A binder for this site on a response regulator from a Bacteroidota bacterium faced a mixed chemical problem. One helix placed greasy methionine and isoleucine side chains beside acidic ones, then ran into a polar loop. Covering the hydrophobic surface risked stripping water from neighbouring charges and backbone groups, which would then need new partners.

The target sequence was: MKIMIVDDNAGMREMIRDIACRTSDEVVECSDGGTAVTEFGRFRPDTVLMDIEMKGMDGFTAAGHITNIDPAARIIFVTSHNTSAFRTKAKLLHVTGFVCKDRLSDLLTLLERTPSSTPSSEEERS

The starting binder, a nanobody, was: QVQLQESGGGLVQAGGSLRLSCAASGRTSNIRLMAWFRQTPGKEREFVAAINLRNDFTLYADSVKGRLTISRGNAKNTVSLQMNVLKPDDTAVYYCAAFQKIGDKRYLYWGQGTQVTVSS

Modelled complex:
């Protein structure tokens, strides 16, 4: 899978990558919304994992631009704040999903990957 | 399998401090991060703090920033939670969690929990 991770914090991007990504994935990391929009056209990711609150272009604005490039773009917001305003705005943009940073394991479900909560899970291969 | 053992919980007065500890044992290779969660009766388990064991990046819930500090313990695959300026709202069962990634297999382990009670 081709995955784009957009968050202005490098440590946060690394934590998201550790939880959500397989060794077989192609991963591009962006530190801001403007770069994410530019790299989207070049990289054409299968999924964009996008922070909302970023300096400069925020995640809602970036998602709007990406959706204009590709209306079928699969965008999952990954945010520190679970407000009703953010959820309402995400629904209006028809994004694929909305995950709080305090529940990063929920990314596995949205990526249609086997949950790691049970030790009996079979090993996944690329 | 990974086993997690919490310690350090107890009763403390508001404004006081506690230090929680969690040690991972068993097949502990490739534990990527360890974390603390807490739960009060009738509520969902709430994230408190996490540390990435490869690069020491830390993440905190907004409600605990500046008061609670996650760090590595003295032993390998041990973390601690220093809890300062405790409030009655911090009363909860505190659970340790460990995330292990072996190849593409992802495992999440939970401890049994340790009670922290903060009195007024």
């Amino acid at each position: 899978m081709k995955i784009m991770i957009v968050d202005d914090n490098a440590g946060m991007r690394e934590m998201i990558r550790d939880i959500a990504c397989r060794t077989s994935d192609e991963v591009v990391e962006c530190s801001d919304g403007g770069t994410a929009v530019t790299e989207f056209g070049r990289f054409r990711p299968d999924t964009v994992l996008m922070d909302i609150e970023m300096k400069g272009m925020d995640g809602f604005t970036a998602a709007g631009h990406i959706t204009n490039i590709d209306p079928a773009a699969r965008i999952i917001f990954v945010t520190s704040h679970n407000t009703s305003a953010f959820r309402t705005k995400a629904k209006l943009l028809h994004v694929t999903g909305f995950v709080c940073k305090d529940r990063l394991s929920d990314l596995l479900t949205l990526l249609e990957r086997t949950p790691s909560s049970t030790p009996s899970s079979e090993e996944e291969r690329s | 399998q990974v086993q997690l053992q919490e310690s350090g919980g107890g009763l403390v007065q508001a404004g006081g401090s506690l230090r929680l500890s969690c040690a991972a044992s068993g097949r502990t290779s490739n534990i990527r991060l360890m974390a603390w969660f807490r739960q009060t009766p009738g509520k969902e388990r709430e994230f408190v703090a996490a540390i990435n064991l490869r690069n020491d990046f830390t993440l905190y819930a907004d409600s605990v920033k500046g008061r609670l500090t996650i760090s590595r313990g003295n032993a390998k695959n041990t973390v601690s939670l220093q809890m300062n300026v405790l409030k009655p709202d911090d009363t909860a069962v505190y659970y340790c969690a460990a995330f292990q990634k072996i190849g593409d297999k992802r495992y999440l382990y939970w401890g049994q929990g340790t009670q922290v009670t903060v009195s007024s």

Every structure, gain, loss and neutral result described here was a computational estimate, not a measurement. Residues were numbered sequentially along each chain, not by an antibody scheme. Each candidate was made from the best design so far, called the reference, and CDR1 to CDR3 denoted the nanobody's binding loops.

## Candidate 1

N52Y+F99L changed binder Asn52 in CDR2, which only grazed target Glu14 and Asp18, and binder Phe99 in CDR3, which rested on target Ile19. The variant's predicted affinity rose above that of the start, and it became the reference.

In a shifted pose, Tyr52 lay across target Glu14, Met15, Asp18 and Ile19 and hydrogen-bonded to Asp18, while Leu99 touched target Ile19 and Leu108. Fuller coverage of the helix probably helped, though neither mutation was tested alone.

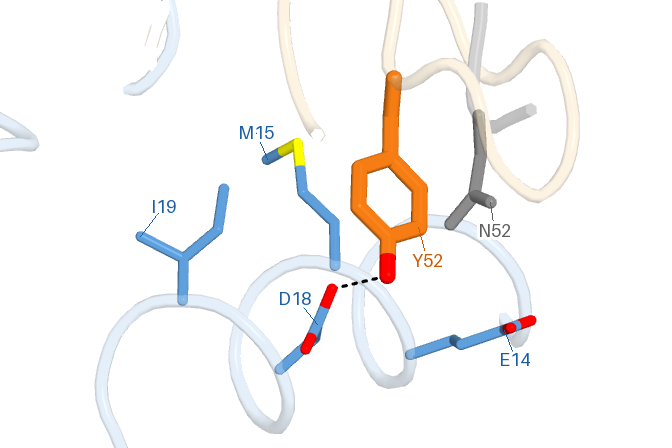
N52Y is shown with the old side chain gray, the new one orange, and target Glu14, Met15, Asp18 and Ile19 blue. The close-ups each come from a single predicted structure, whose polar contacts are dashed; the description keeps to bonds found in a majority of the models.

## Candidate 2

L33S+L99T+D104S put small hydroxyl side chains at three binder positions. Leu33 in CDR1 had touched target Ile19 and Leu104, Leu99 had touched target Ile19 and Leu108, and Asp104 in CDR3 had hydrogen-bonded to target Thr23. Binding was predicted to be greatly weakened relative to the reference.

No reliable pose emerged. Losing both leucines plausibly left the hydrophobic patch poorly covered.

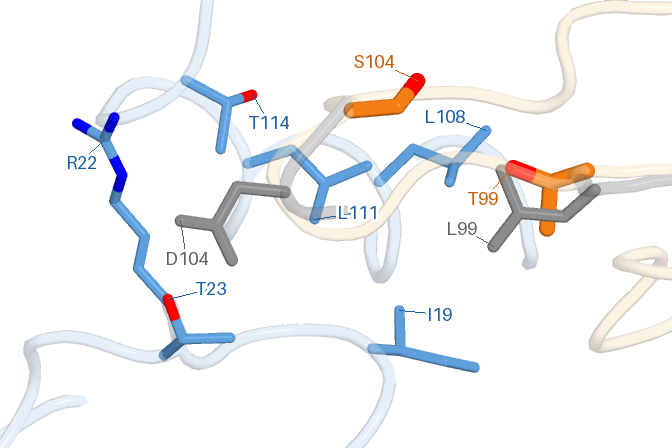
D104S+L99T is overlaid on the earlier pose, near target Ile19, Arg22, Thr23 and Leu108.

## Candidate 3

Y52F+D104R+L108I removed the binder hydroxyl bonded to target Asp18, reversed the charge beside target Arg22 and Thr23, and reshaped binder Leu108, which touched the target's own Leu108. The affinity estimate went sharply down.

The complex could not be modelled confidently. Repulsion between binder Arg104 and target Arg22 was one possible cause, and the missing hydroxyl another.

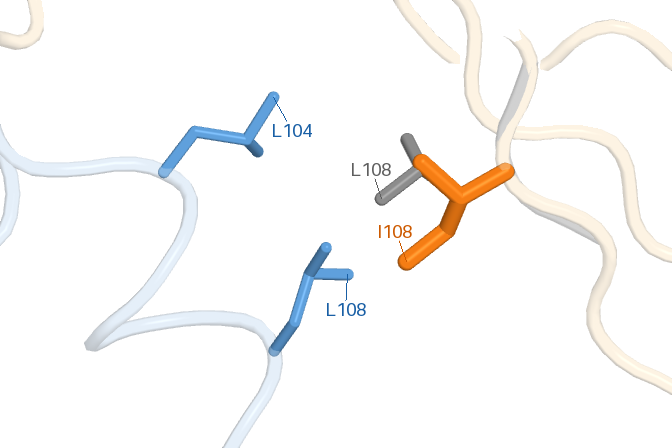
L108I is overlaid on the earlier pose, beside target Leu104 and Leu108.

## Candidate 4

N55D+F57T+D104G replaced binder Asn55, hydrogen-bonded to target Gly11 and Glu14; binder Phe57, lying on target Asn9, Gly11 and Met12; and binder Asp104, bonded to target Thr23. Predicted binding after these mutations was far weaker.

With no dependable pose, the reasons remained conjectural. Asp55 would have faced the like charge of target Glu14, and threonine and glycine offered less contact surface than their predecessors.

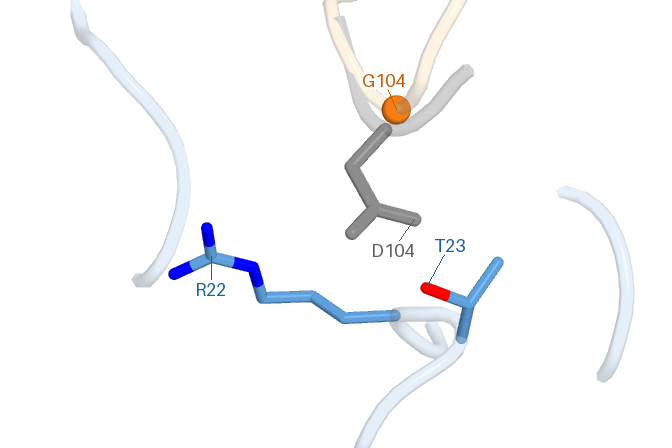
D104G is shown beside target Arg22 and Thr23.

## Candidate 5

N55S+L99Y modified the binder at Asn55, partner of target Gly11 and Glu14, and at Leu99, which spanned target Ile19 and Leu108. Its computed affinity fell.

The pose moved, leaving Ser55 scarcely in reach of target Glu14, while Tyr99 kept target Ile19 but lost Leu108. Either the shorter polar side chain or the bulkier ring could have been responsible.

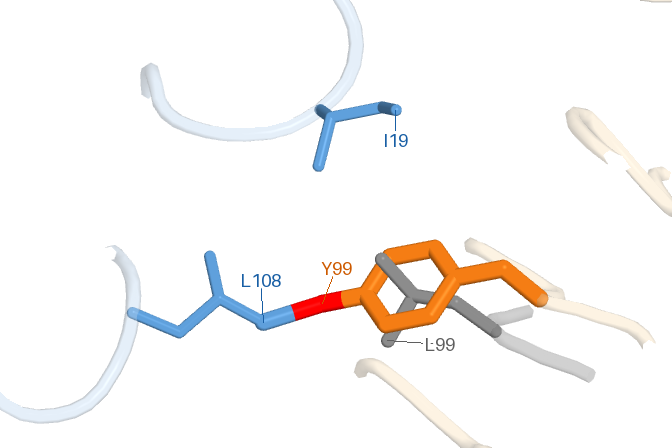
L99Y is shown with target Ile19 and Leu108.

## Candidate 6

L33E+Y52K+R106I put charges at binder Leu33 and Tyr52, both in contact with target Ile19, and replaced binder Arg106 in CDR3, which bonded to that residue's backbone and touched target Leu111. The variant's predicted affinity sank below the reference.

In the altered pose, Lys52 formed a salt bridge with target Asp18, but binder Glu33 also sat near that carboxylate. Ile106 touched target Ile19 and paired backbones with target Ser116. Placing an acid beside an acid may have offset the new attractions.

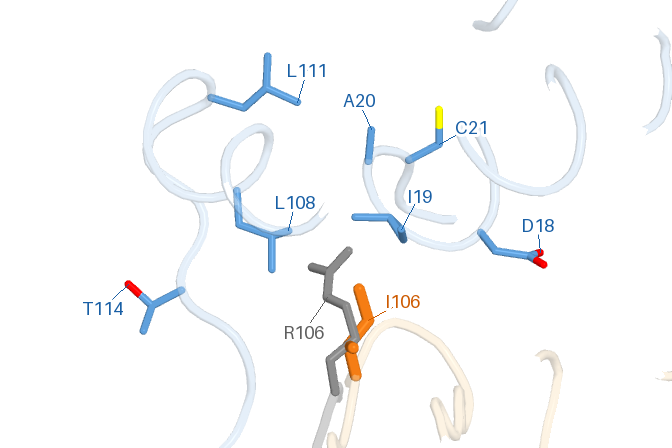
R106I is shown near target Ile19, Ala20, Leu108 and Leu111.

## Candidate 7

Y52V+L99Y shrank binder Tyr52, which covered the target helix from Glu14 to Ile19, and enlarged binder Leu99, beside target Ile19 and Leu108. The prediction was for greatly weakened binding.

Val52 touched only target Met15, while Tyr99 reached target Leu108 and the Asp18 backbone. Binder Arg54 moved its salt bridge from target Asp18 to Glu14, and binder Asn55 lost its bond to target Gly11. Redistributing bulk may have seated the binder less well.

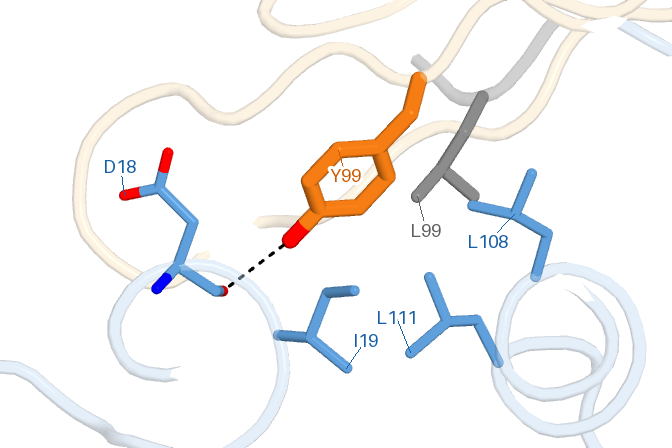
L99Y is shown among target Asp18, Ile19, Leu108 and Leu111.

## Candidate 8

Y52V+N55S shortened two CDR2 residues: Tyr52, which lay along the helix and bonded to target Asp18, and Asn55, which bonded to target Gly11 and Glu14. The affinity estimate went up, and both mutations entered the reference.

Val52 packed against target Glu14 and Met15, and binder Ser55 and Arg54 both engaged that glutamate. The shifted pose also let binder Lys101 bond to the target Arg17 backbone, and binder Gly103 to target Thr23. Each mutation had lost ground when paired with L99Y, suggesting that Tyr99 had been the burden in that setting, or that the two smaller residues worked best together.

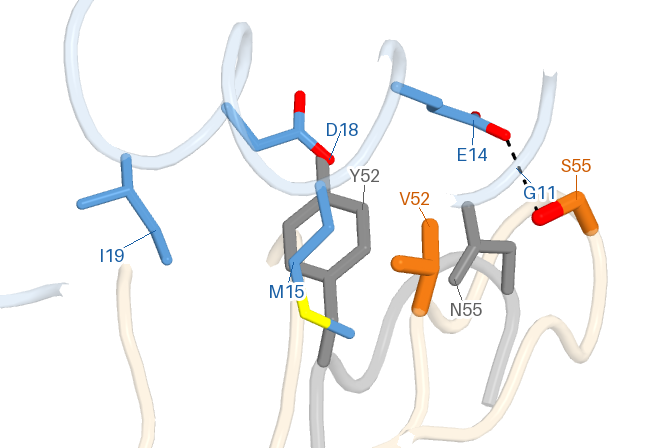
Y52V+N55S is shown with target Gly11, Glu14, Met15, Asp18 and Ile19.

## Candidate 9

V52Y+R106Q+Y109L changed binder Val52, on target Glu14 and Met15; binder Arg106, bonded to the backbone of target Ile19 and Ala20; and binder Tyr109, which had no lasting contact. Modelled binding afterwards was much weaker.

Tyr52 regained its bond to target Asp18, but binder Arg54 and Ser55 released target Glu14. Gln106 kept the bond to target Ile19 and added one to Ser116, while Leu109 brushed target Ser117. Disturbing the glutamate's partners and removing a positive charge may both have been costly.

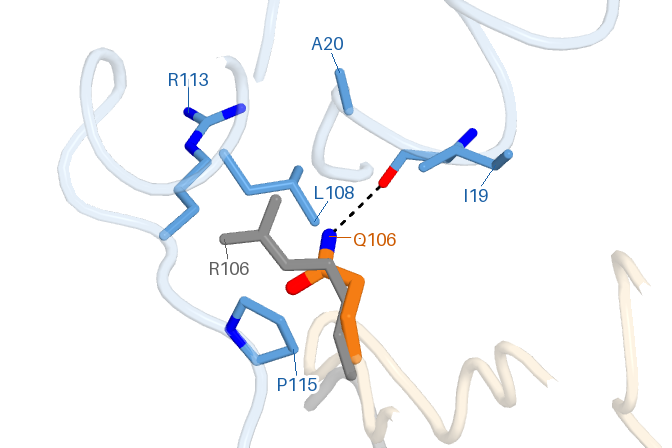
R106Q is shown near target Ile19, Ala20, Leu108 and Pro115, with the old binder overlaid on the new pose.

## Candidate 10

R32Y+F57L modified the binder at Arg32 in CDR1, salt-bridged to target Asp18, and at Phe57, which covered target Gly11, Met12 and Met15. Its predicted affinity fell steeply.

No trustworthy pose was found. Tyrosine could not supply the charge, nor leucine the flat aromatic face, so either loss might have mattered.

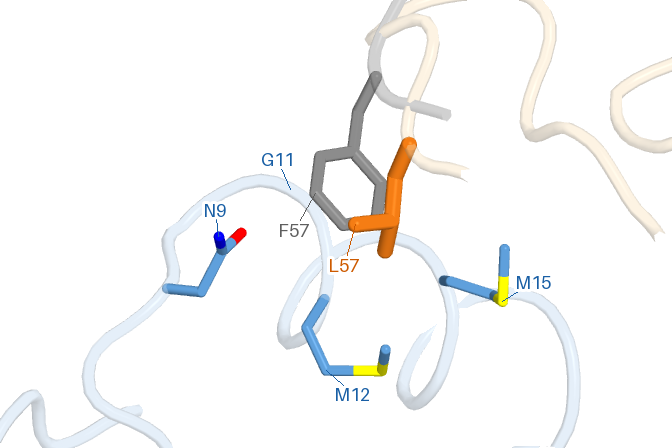
F57L is shown with target Asn9, Gly11, Met12 and Met15.

## Candidate 11

D104E+R106L lengthened binder Asp104, bonded to target Thr23 and Ser24, and replaced binder Arg106, bonded to the backbone of target Ile19 and Ala20. The variant's expected affinity dropped below the reference.

Glu104 kept the bonds to target Ser24 but not to Thr23. Leu106 lay on target Leu108 and paired backbones with target Ser116. Its side chain could not donate hydrogen bonds at the helix end, which possibly contributed.

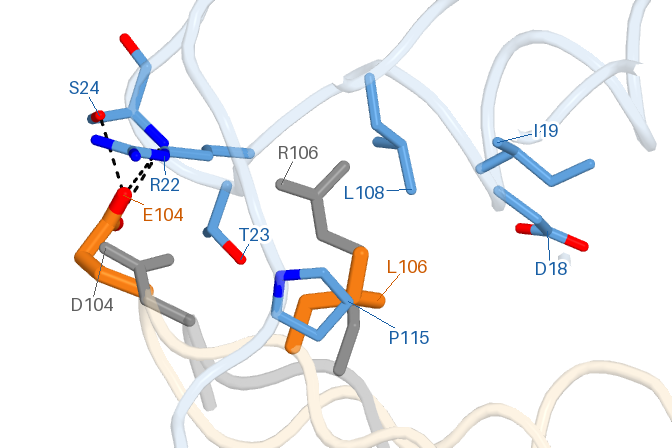
R106L+D104E is shown with target Ile19, Thr23, Ser24 and Leu108.

## Candidate 12

N30G+L33V+L99Y changed binder Asn30 in CDR1, which made no persistent contact, and binder Leu33 and Leu99, both resting on target Ile19. Binding was predicted to improve, and all three mutations were carried into the reference.

Val33 now touched target Met15 as well as Ile19, Tyr99 stayed on target Ile19, and Gly30 remained unengaged. As the pose adjusted, binder Gly103 gained a backbone-to-backbone bond with target Thr23. The smaller valine may have made room for a tyrosine that had fared poorly alongside binder Leu33, although no candidate isolated this effect.

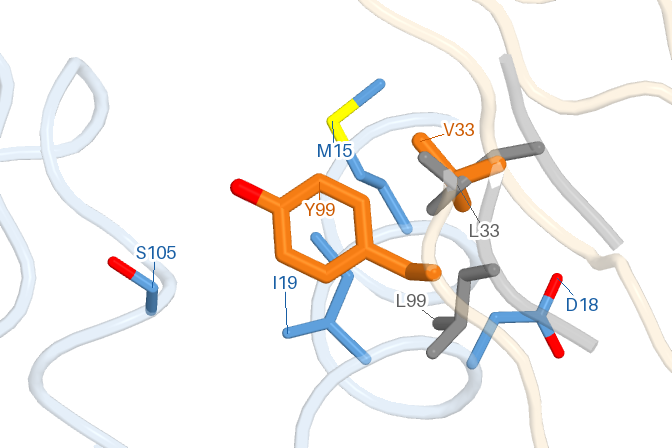
L33V+L99Y is shown with target Met15, Asp18, Ile19 and Ser105.

## Candidate 13

R54S+K105L removed two positive charges from the binder: Arg54, salt-bridged to target Glu14, and Lys105, lying against target Glu122. The affinity estimate dropped a long way.

Ser54 still hydrogen-bonded to target Glu14, and Leu105 merely skimmed target Ser116. A neutral hydroxyl was probably a poor substitute for the ion pair, though the lysine's share was unknown.

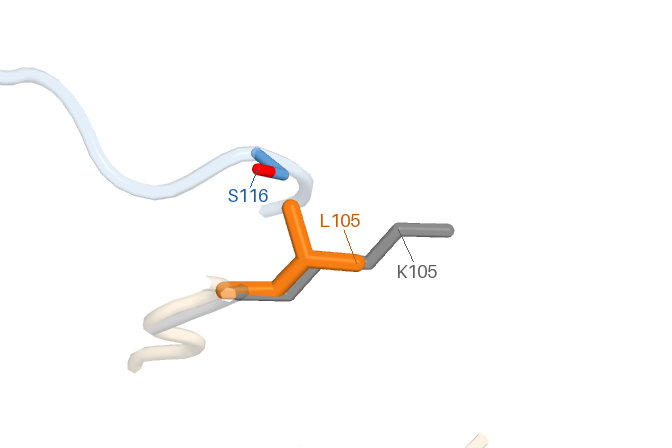
K105L is shown near target Ser116, with the old binder overlaid on the new pose.

## Candidate 14

V33Y+G103D enlarged binder Val33, on target Met15 and Ile19, and binder Gly103, whose backbone bonded to target Thr23. Predicted binding after the pair was far weaker.

Tyr33 kept the same partners, but Asp103 made no stable contact, and binder Ala50 and Phe57 left target Met15. The ring may have wedged CDR2 away from the helix, while aspartate may have disfavoured a turn that glycine allowed.

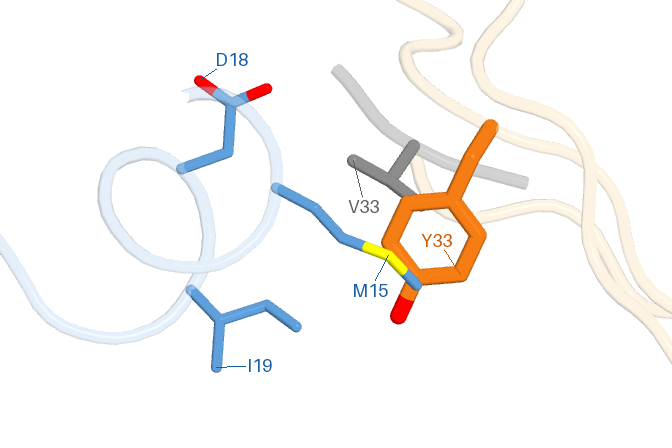
V33Y is shown with target Met15, Asp18 and Ile19.

## Candidate 15

L59S+K101Y+G103L modified three binder contacts. Leu59 had touched target Met12, Met15 and Lys101; the binder's own Lys101 had bonded to the backbone of target Arg17 and Cys21; and Gly103 had paired with target Thr23. Computed affinity fell heavily.

The binder could not be placed with confidence. Hydrophobic packing and backbone recognition were plausibly damaged together.

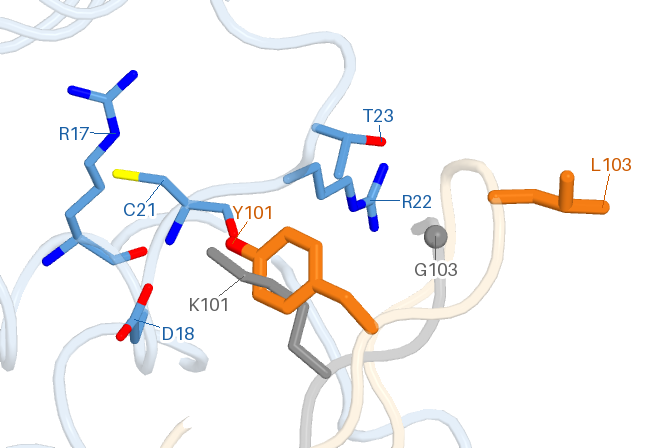
K101Y+G103L is shown with target Arg17, Asp18, Cys21, Arg22 and Thr23.

## Candidate 16

A50Q+L59A changed binder Ala50 and Leu59, which both touched target Met15, the leucine also reaching target Met12 and Lys101. The variant's predicted affinity sank far below the reference.

Again no pose was reliable. Glutamine may have crowded target Met15, while alanine at position 59 would have covered less of both methionines.

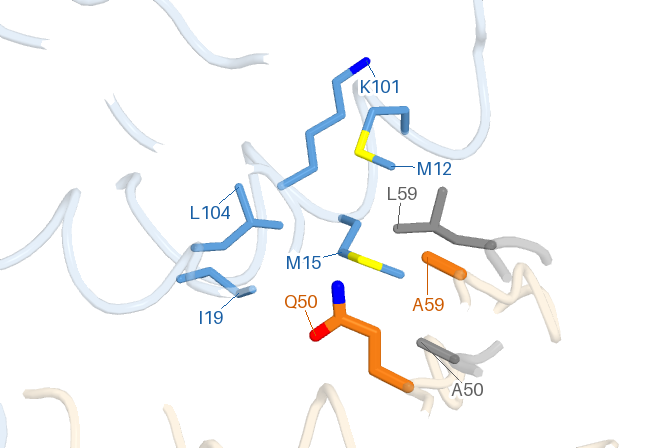
L59A+A50Q is shown with target Met12, Met15, Ile19, Lys101 and Leu104.

## Candidate 17

K105D+R106K reversed the charge of binder Lys105, beside target Glu122, and exchanged binder Arg106, which bonded to the target Ala20 backbone and touched target Arg22 and Leu108. Binding was predicted to be essentially unchanged, and the reference was kept.

Asp105 had no lasting partner, while Lys106 bonded to the backbone of target Ala20 and Leu108. Lysine apparently could stand in for arginine. The tolerance at position 105 also pointed to R54S as the likelier cause of the loss in candidate 13.

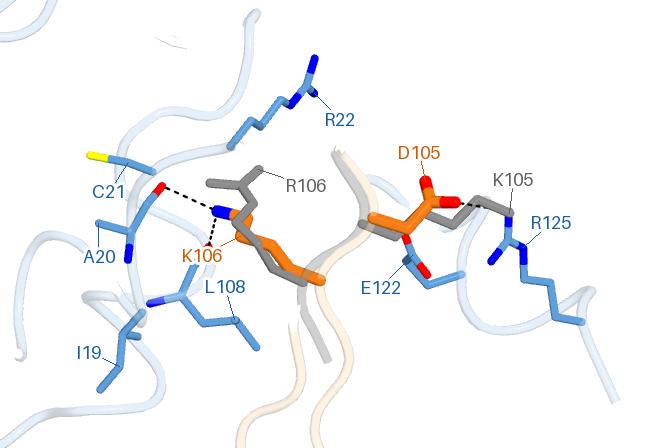
R106K+K105D is shown with target Ala20, Arg22, Leu108 and Glu122.

## Candidate 18

L59P+K101A+G103T replaced binder Leu59, on target Met12, Met15 and Lys101; binder Lys101, bonded to target Arg17 and Cys21; and binder Gly103, paired with target Thr23. The affinity estimate was sharply down.

Pro59 retained only target Met15, Ala101 made no steady contact, and Thr103 kept part of the bonding to target Thr23. Binder Val33 also slipped off target Ile19. The shorter residues at 59 and 101 probably could not reach all their former partners.

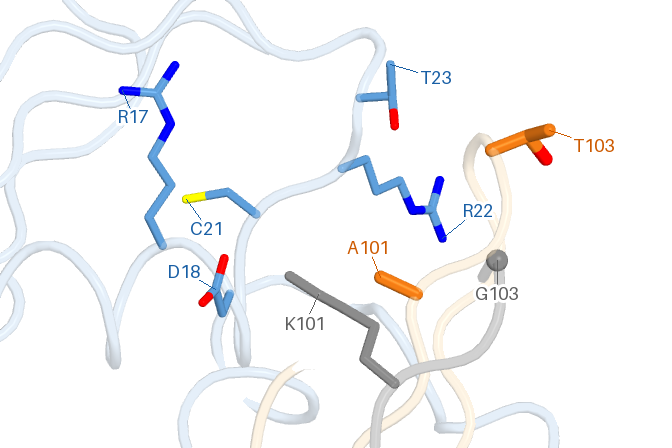
K101A+G103T is shown with target Arg17, Asp18, Cys21, Arg22 and Thr23.

## What the predictions favoured

The best design overall was candidate 12, predicted to bind far better than the start, from which it differed by N30G+L33V+N52V+N55S+F99Y.

Its sequence was: QVQLQESGGGLVQAGGSLRLSCAASGRTSGIRVMAWFRQTPGKEREFVAAIVLRSDFTLYADSVKGRLTISRGNAKNTVSLQMNVLKPDDTAVYYCAAYQKIGDKRYLYWGQGTQVTVSS

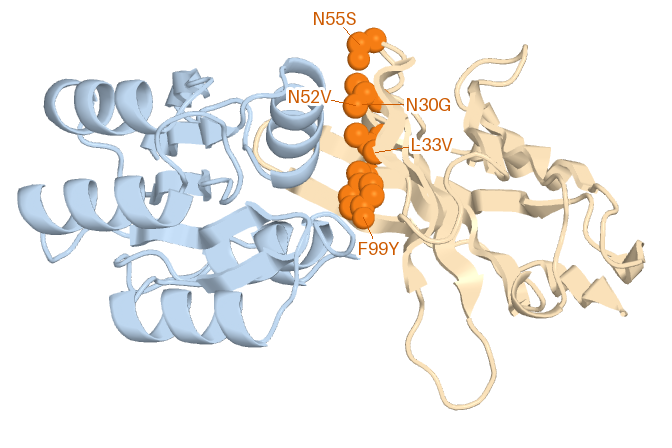
The whole final complex is shown with the target pale blue, the binder pale orange, and side chains that differ from the start as orange spheres.

In this confidently modelled interface, the predictions favoured fitted hydrophobic cover for target Met12, Met15 and Ile19. The binder supplied compact residues at Val33, Ala50 and Val52, and larger ones at Phe57, Leu59 and Tyr99. Size seemed to depend on neighbours, since Tyr99 featured in an improvement only alongside Val33 and Gly30.

Around that patch, they favoured binder Arg32 against target Asp18, and binder Arg54 and Ser55 against target Glu14. The target backbone from Arg17 to Ser24 was best met by binder Lys101, Gly103, Asp104 and either arginine or lysine at 106, whereas position 105 appeared tolerant.

Because mutations always came in groups, these assignments remained inferences. The predictions argued against polar or bulky residues at binder position 33, enlarging 50 or 103, shrinking 57 or 59, replacing Asp104, and removing the positive charge at 32, 54, 101 or 106. New contacts with target Ser116 appeared only in candidates predicted to bind more weakly, and seemed no substitute for a close fit to the helix and its adjoining loop.